# Antibody Fv design against Legionella acyl carrier protein

Target, acyl carrier protein from Legionella: MKREQVTERIQELFRDVFDDQSLVIHESMSSSNLATWDSLHHISLLVAIQNEFQIKFSLIEIQDLQNIGSIIDLILQHVNAE

Starting Fv, with VH and VL each numbered sequentially: VH: QVQLVQSGAEVKKPGSSVKVSCKASGGLYVDDAISWVRQAPGQGLEWMGWIQPAFGVTNYAQKFQGRVIITADESSNTAYMELNSLKSEDTAVYYCAKASLGNVISRSGGLGILIEIWGQGTMVTVSS VL: DIVLTQTPLSLPVSLGDQASISCRSSQSLLHSNGNTYLHWYLQKPGQSPKLLIYKVSNRASGVPDRFSGSGSGTDFTLKISRVEAEDLGVYFCSQSTQPSELTFGAGTKLELK

Here is the predicted structure of the unmutated complex.
């Protein structure tokens, strides 16, 4: 998959999890600059991503996620690993 | 395949505390929780609480609220259960167990937890 | 608190018998999402419990088809069509309808006559 395809699919997941249909994501967004992004929303988002892409994230893999860009990087690592 | 390996048996005096460890040797995923359940000799199973290790979200059984502290070290895939102010009736085998959270929805609150895999148990004896 | 009441507490059998264990809940276990979070565990002597049946009637991986679960609302049953020696032990029902309250029945000991 390409980065743009992943971004488009997770855009809808963000809107659903945060209950905000006007939300437009960009790769620099993080819990530090989106006030509604607390730990429960973070868990819900990662679980939604696991289900959307049929992948599983280990605890080690998620320790260093900084922003949406690093989340997209992690998704691409899983889906392109075959 | 995940295995849960618990720390060894302990003998404690009344009024002291115990901390039992639980390591997931196959690793944990973001939707995993570690539940703690105890079983007194010849008795049934009693749920104590659970933790979601990824972010440290906890739920405690009301009976143990204020006496139990459940923590996790996500870098080592290890959970801990600490029980304070021990009494003789706390003598039991303490199990950790891996559970699936499904979708954690704090707003609706309503998803069930399924305990799938149990550790070997840790005998804690509280005696004078 | 949701209370689970198992009957009988002790069930003596001969090998090859059919066995039936009841679990009754103090309130409905039907979740608003349509699921019923009633599970069964087997604890063999000297072992940790193992998942047997989840969500009323679903057998866990590796569980023989002689085990079946049924029920709804507040009344649930575990059946063993032909008891084998490996089935002996204590059976617990459990509910996990809400994440803040997991409970277990007192157990039913399946033992030889």
């Amino acid at each position: 998959m390409k980065r743009e395809q992943v971004t488009e699919r997770i855009q809808e997941l963000f809107r659903d999890v945060f209950d905000d249909q006007s939300l437009v994501i960009h790769e620099s967004m993080s819990s530090s600059n989106l006030a509604t992004w607390d730990s429960l929303h973070h868990i819900s988002l990662l679980v939604a991503i696991q289900n959307e892409f049929q992948i599983k994230f280990s605890l080690i893999e998620i320790q260093d996620l900084q922003n949406i860009g690093s989340i997209i990087d992690l998704i691409l690592q899983h889906v392109n690993a075959e | 395949q995940v295995q849960l390996v618990q720390s060894g048996a302990e003998v404690k005096k009344p009024g002291s505390s115990v901390k039992v460890s639980c390591k997931a040797s196959g690793g944990l995923y973001v939707d995993d929780a570690i539940s703690w359940v105890r079983q007194a000799p010849g008795q049934g199973l009693e749920w104590m609480g659970w933790i979601q290790p990824a972010f440290g979200v906890t739920n405690y059984a009301q009976k143990f609220q204020g006496r139990v502290i459940i923590t996790a070290d996500e870098s080592s895939n290890t959970a801990y259960m600490e029980l304070n102010s021990l009494k003789s009736e706390d003598t039991a085998v303490y199990y950790c167990a891996k559970a699936s959270l499904g979708n954690v929805i704090s707003r609706s609150g309503g998803l069930g937890i399924l305990i799938e895999i149990w550790g070997q148990g840790t005998m804690v004896t509280v005696s004078s | 608190d949701i209370v689970l009441t198992q009957t009988p507490l002790s069930l003596p059998v001969s090998l090859g018998d059919q066995a039936s264990i009841s679990c009754r809940s103090s309130q409905s276990l039907l979740h608003s999402n349509g699921n019923t979070y009633l599970h069964w565990y087997l604890q063999k002597p000297g072992q940790s419990p193992k998942l047997l049946i989840y969500k009323v009637s679903n057998r866990a991986s590796g569980v023989p088809d002689r085990f079946s679960g049924s029920g709804s609302g507040t009344d649930f049953t575990l059946k063993i069509s032909r008891v084998e020696a490996e089935d002996l032990g204590v059976y617990f029902c459990s509910q996990s309808t809400q994440p803040s309250e997991l409970t277990f029945g007192a157990g039913t000991k399946l033992e030889l006559k």

All structures and binding outcomes here are computed predictions, with no experiment behind them.

## CDR-H3 and the CDR-H1 tyrosine

Problem: VH N103, in CDR-H3, makes no lasting contact with the target. The edit N103L would impair predicted recognition. True?

Solution: True, recognition is predicted to suffer. The leucine finds no steady partner either, so contacts do not explain the decline. The starting Fv remains the working design.

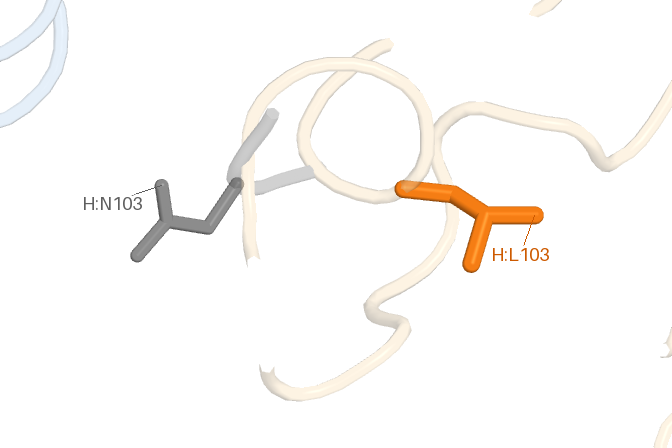
VH N103L with the old binder overlaid on the new pose, old side chain gray and new orange; target residues, blue in close-ups, are too distant to appear. In every panel, a dashed line is a polar contact in that particular model; the text counts only contacts that most of the models share.

Problem: VH Y29, in CDR-H1, lies against target K56, F57 and S58. Does Y29N disrupt the modelled association?

Solution: Yes, severely, and the mutant cannot be placed reliably on the target. A small amide probably cannot cover this loop as a broad aromatic ring does.

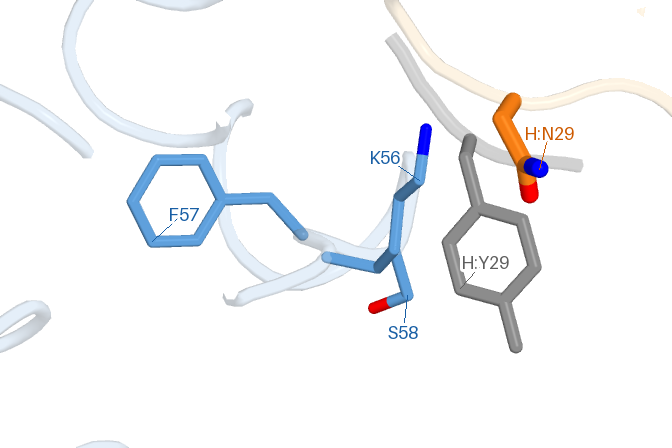
VH Y29N beside target K56, F57 and S58.

Problem: Neither VH N103 nor S106, both in CDR-H3, has a steady target contact. Is N103L+S106Y a predicted improvement over the working design?

Solution: No, it is predicted to be a step backward. VH L103 reaches target V47 and VH Y106 meets target V17, yet these added hydrophobic contacts are evidently not enough.

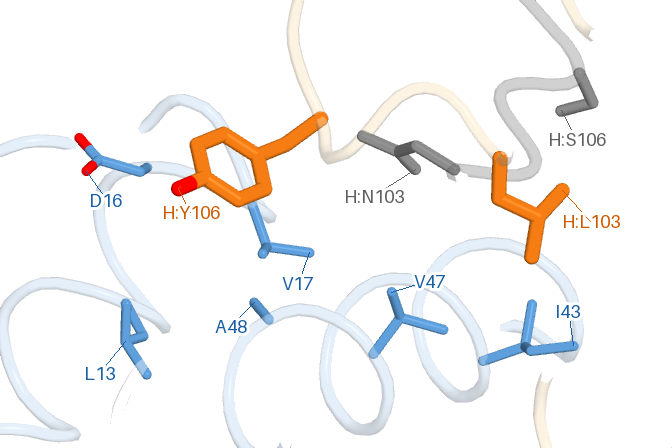
VH N103L+S106Y with the old binder overlaid, near target L13, D16, V17, I43, V47 and A48.

Problem: VH R107, in CDR-H3, only grazes target D16 and V17. Is the R107L mutant predicted to bind more strongly?

Solution: No, it is expected to bind more weakly. The leucine settles against target V17 and S44, but gives up a positive charge that may suit the acidic patch around target D16 and D19.

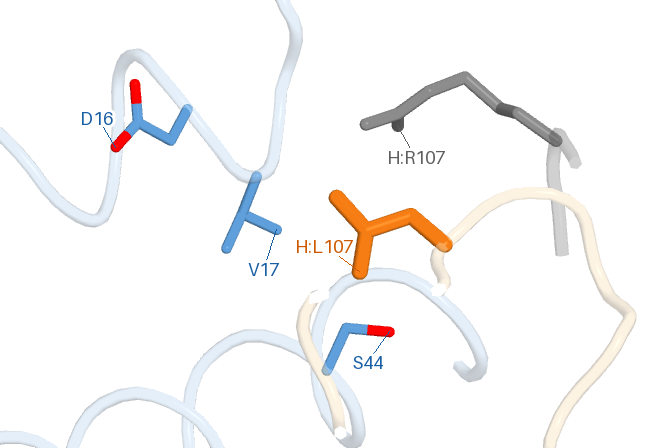
VH R107L with the old binder overlaid, near target D16, V17 and S44.

## CDR-H1 and the target's K56–L59 stretch

Problem: VH V30 nestles among target L46, Q50 and I62 and forms a backbone hydrogen bond with target F57. V30S would impair predicted recognition. True?

Solution: True, the predicted loss is large, and the binding position becomes uncertain. Serine can still offer the same backbone, so the likely cause is a small polar side chain leaving a mostly hydrophobic pocket unfilled.

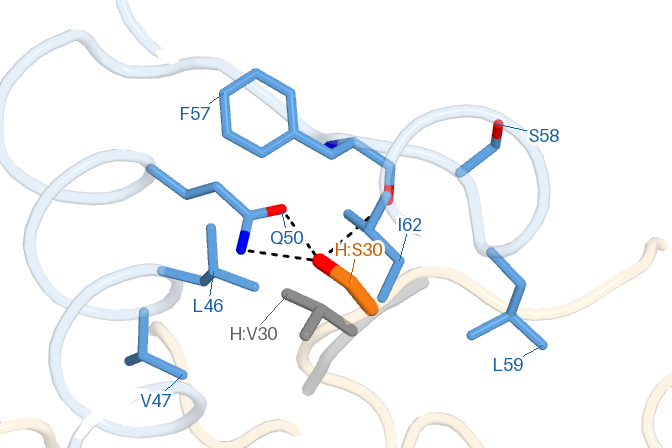
VH V30S among target L46, Q50, F57 and I62.

Problem: VH Y29 covers target K56, F57 and S58, while VH D31 forms a salt bridge with target K56. Does Y29M+D31S disrupt the modelled association?

Solution: Yes, association is predicted to weaken, and no dependable arrangement emerges. The aromatic ring and the negative charge disappear together, so neither edit can be blamed alone.

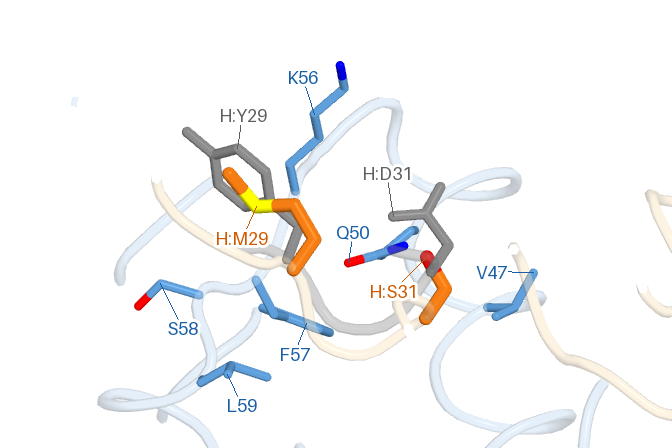
VH Y29M+D31S near target Q50, K56, F57 and S58.

Problem: Y29I puts a branched aliphatic side chain where the VH tyrosine meets target K56, F57 and S58. Is it a predicted improvement?

Solution: No, it is a large step backward in the prediction, again without a trustworthy placement. Hydrophobicity alone seems insufficient, which points to the size and flat shape of the ring.

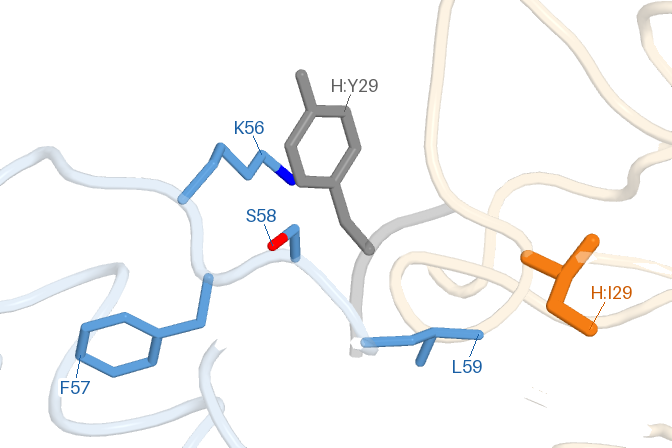
VH Y29I laid onto the earlier pose, beside target K56, F57, S58 and L59.

Problem: Y29D places a negative charge at the VH position that touches target K56, F57 and S58. Is this mutant predicted to bind more strongly?

Solution: No, weaker binding is predicted, though the drop is smaller than with asparagine or isoleucine. Attraction to target K56 might partly offset the missing ring, but the geometry is too uncertain to tell.

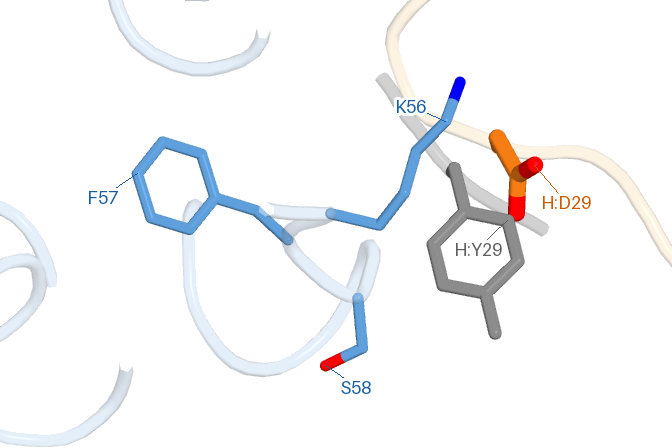
VH Y29D beside target K56, F57 and S58.

## CDR-H3 and CDR-H2 along the target's helices

Problem: VH G102 and N103, in CDR-H3, both lack steady target contacts. G102E+N103L would impair predicted recognition. True?

Solution: Not true; recognition is predicted to improve, and this mutant becomes the working design. VH L103 brushes target S44, V47 and A48, while VH E102 has no steady partner. Since N103L alone fares worse, G102E makes the difference in this pairing, perhaps by restricting the loop's shape as it replaces a flexible glycine.

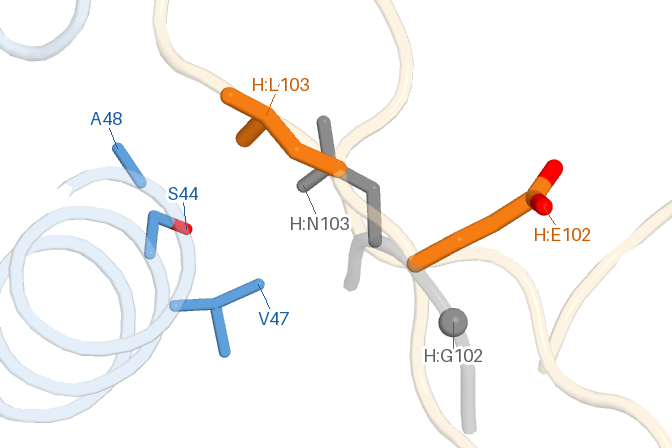
VH G102E+N103L near target S44, V47 and A48.

Problem: In CDR-H3, VH L101 lightly contacts target I43 and V47, and VH G109 skims target V17, L40 and S44. Does L101Y+G109N disrupt the modelled association?

Solution: Yes, association is predicted to be disrupted. Neither new residue holds a contact. VH I105 gains target A48, but VH Q52 loses target I43, and VH F55 loses target L46 and I62. The larger side chains may shift the fit, though their effects cannot be separated.

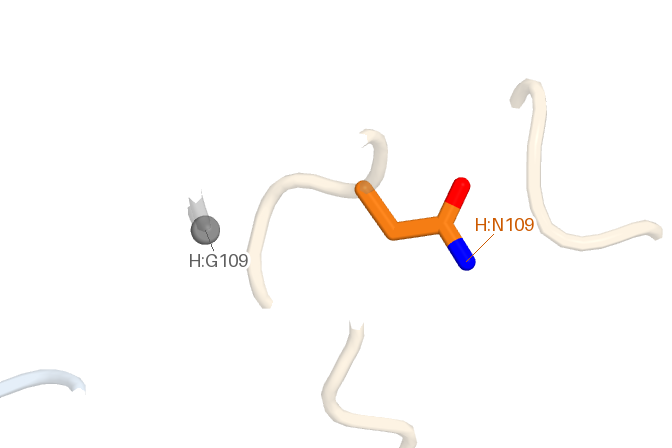
The G109N edit of VH L101Y+G109N with the old binder overlaid, and no target residue near enough to draw.

Problem: VH P53, in CDR-H2, rests against target L59. Is P53K a predicted improvement over the working design?

Solution: No, the prediction is a step backward. The lysine makes no steady contact. VH A54 picks up target L59 and VH V57 gains target L40, while framework VH E74 loses target L59. A compact, rigid proline probably suits this leucine better than a long, charged chain.

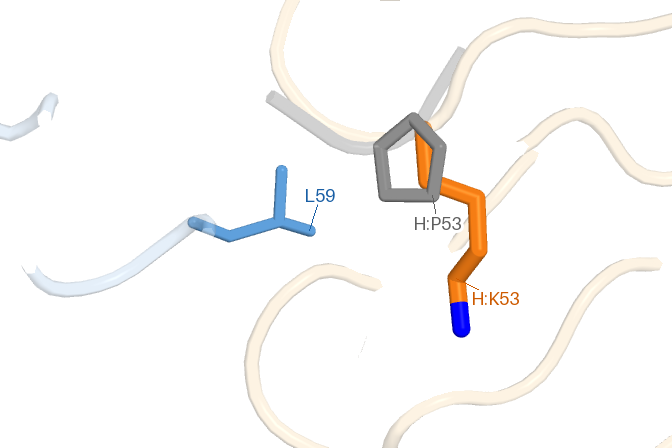
VH P53K beside target L59.

Problem: VH G109 sits at the fringe of target V17, L40 and S44. Is the G109L mutant predicted to bind more strongly?

Solution: No, predicted binding is comparable, and the edit is not kept. The leucine leans on target L40 and H41, so there seems to be room for it but little to gain.

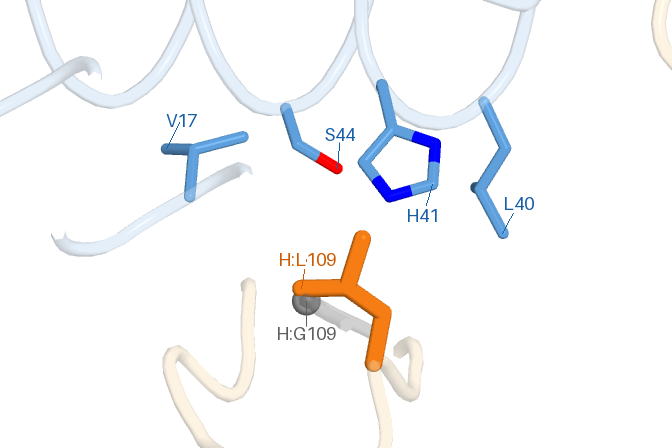
VH G109L near target V17, L40, H41 and S44.

Problem: VH L101 makes only light contact with target I43 and V47. L101V would impair predicted recognition. True?

Solution: True, predicted recognition falls sharply. The valine has no steady contact, and VH I105 now meets target L40, H41 and S44. VH P53 loses target L59, and VH F55 loses target L46 and I62. VH F55 suffers the same losses in the mutant containing L101Y, suggesting that leucine's particular shape helps seat the neighboring loops.

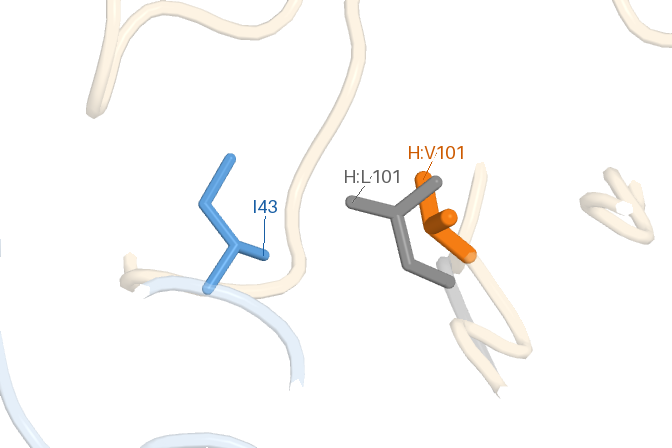
VH L101V beside target I43.

## Across the VH loops

Problem: The working design carries G102E+N103L, and VH Y29 still lies along target K56, F57 and S58. Does Y29D disrupt the modelled association in this setting?

Solution: Yes, association is again predicted to weaken. The aspartate only grazes target K56, F57 and L59. VH L28 loses its packing and backbone hydrogen bond with target L59, and VH V30 loses its backbone bond with target F57. The ring therefore seems to hold CDR-H1 in position for backbone pairing.

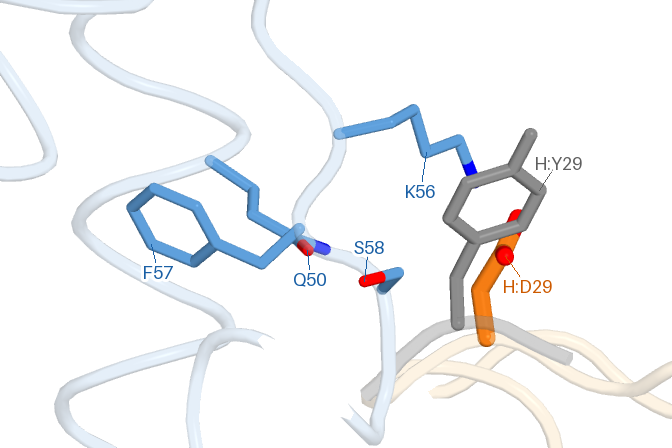
VH Y29D near target Q50, K56, F57 and S58.

Problem: VH S106 still has no steady target contact. Is S106Y a predicted improvement over the working design?

Solution: Yes, it is a predicted improvement and is carried forward. The tyrosine presses against target L13, D16 and A48 and hydrogen bonds to target N51. VH V57 gains target L40, although VH F55 loses target L46 and VH E74 loses target L59. This mutant differs from the unfavorable N103L+S106Y only by G102E, so the glutamate may let the loop present the ring to better effect.

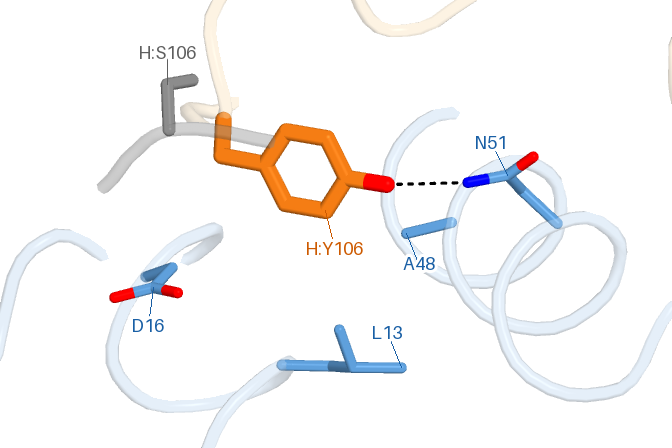
VH S106Y with the old binder overlaid, among target L13, D16, A48 and N51.

Problem: VH A54, in CDR-H2, now sits against target L59. Is the A54G mutant predicted to bind more strongly?

Solution: Yes, stronger binding is predicted, and A54G joins the working design. The glycine keeps only a faint contact with target L59, so added packing here is not the reason. Losing the methyl group may relieve crowding or let the loop turn more easily.

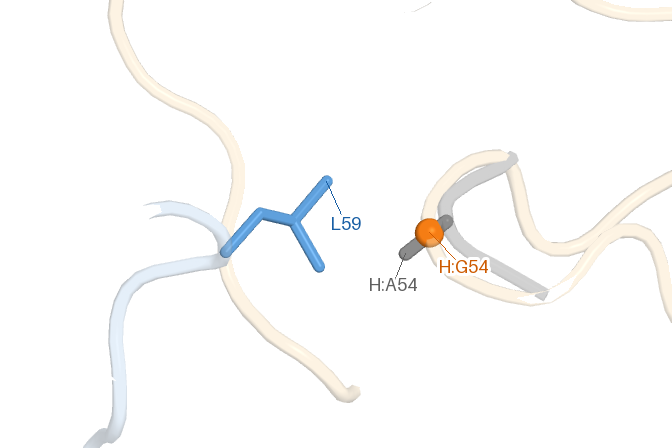
VH A54G beside target L59.

Problem: In CDR-H3, VH Y106 now contacts target D16, V17 and A48, and VH S108 just reaches target L40. Y106W+S108F would impair predicted recognition. True?

Solution: True, recognition is predicted to decline, and the pair is dropped. The tryptophan keeps those neighbors and adds target L13, while the phenylalanine still only skims target L40. The contacts give no clear reason, and either edit could be responsible.

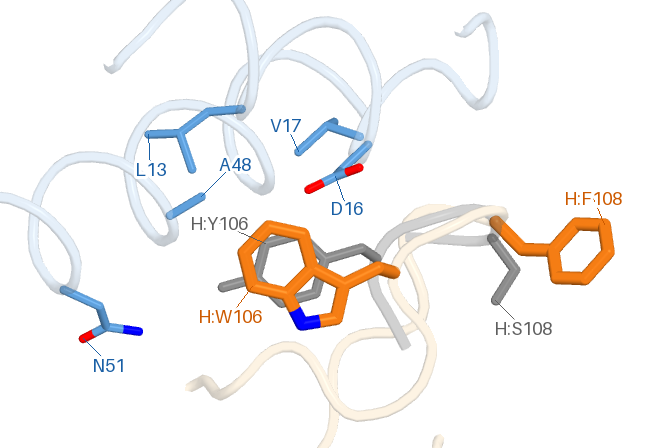
VH Y106W+S108F near target L13, D16, V17, A48 and N51.

## The whole interface

The best design carries VH A54G+G102E+N103L+S106Y. It is predicted to bind far better than the starting Fv, and its interface is modelled with confidence.

Final design: VH: QVQLVQSGAEVKKPGSSVKVSCKASGGLYVDDAISWVRQAPGQGLEWMGWIQPGFGVTNYAQKFQGRVIITADESSNTAYMELNSLKSEDTAVYYCAKASLELVIYRSGGLGILIEIWGQGTMVTVSS VL: DIVLTQTPLSLPVSLGDQASISCRSSQSLLHSNGNTYLHWYLQKPGQSPKLLIYKVSNRASGVPDRFSGSGSGTDFTLKISRVEAEDLGVYFCSQSTQPSELTFGAGTKLELK

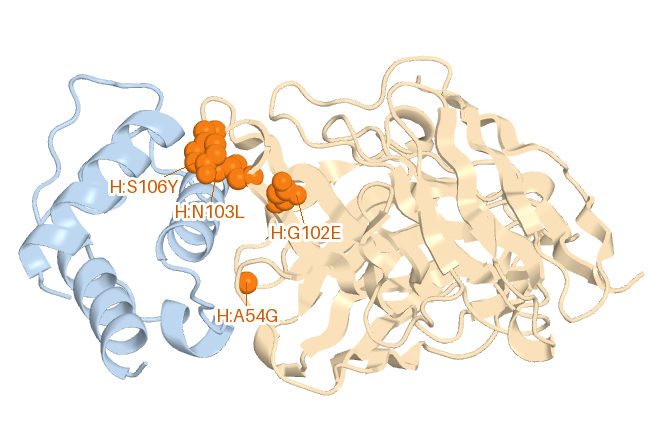
The final complex, with the target pale blue, the binder pale orange and the side chains that differ from the start as orange spheres.

The predictions favor an interface carried by VH and anchored in CDR-H1. VH L28 and V30 pair their backbones with target L59 and F57. VH Y29 supplies an aromatic ring over target K56–S58, and VH V30 a nonpolar side chain among target L46, Q50 and I62. The acidic VH D31 forms a salt bridge with target K56 and a hydrogen bond with target Q50.

In CDR-H2, the models favor proline at VH 53 and glycine at VH 54. VH Q52, F55 and V57 surround target I43, with the phenylalanine also reaching target H42 and I62, and the valine target S39 and L40.

In CDR-H3, they favor leucine at VH 101 and glutamate at VH 102, apparently for loop shape. With that glutamate present, VH L103 meets target S44 and VH Y106 covers target D16, V17 and A48. The positive VH R107 forms a salt bridge with target D19.

The predictions argue against a nonaromatic residue at VH 29, serine at VH 30, lysine at VH 53, valine at VH 101 and leucine at VH 107. Simply adding hydrophobic bulk to CDR-H3 is also unreliable, since new contacts seem to help only when the loop is suitably positioned.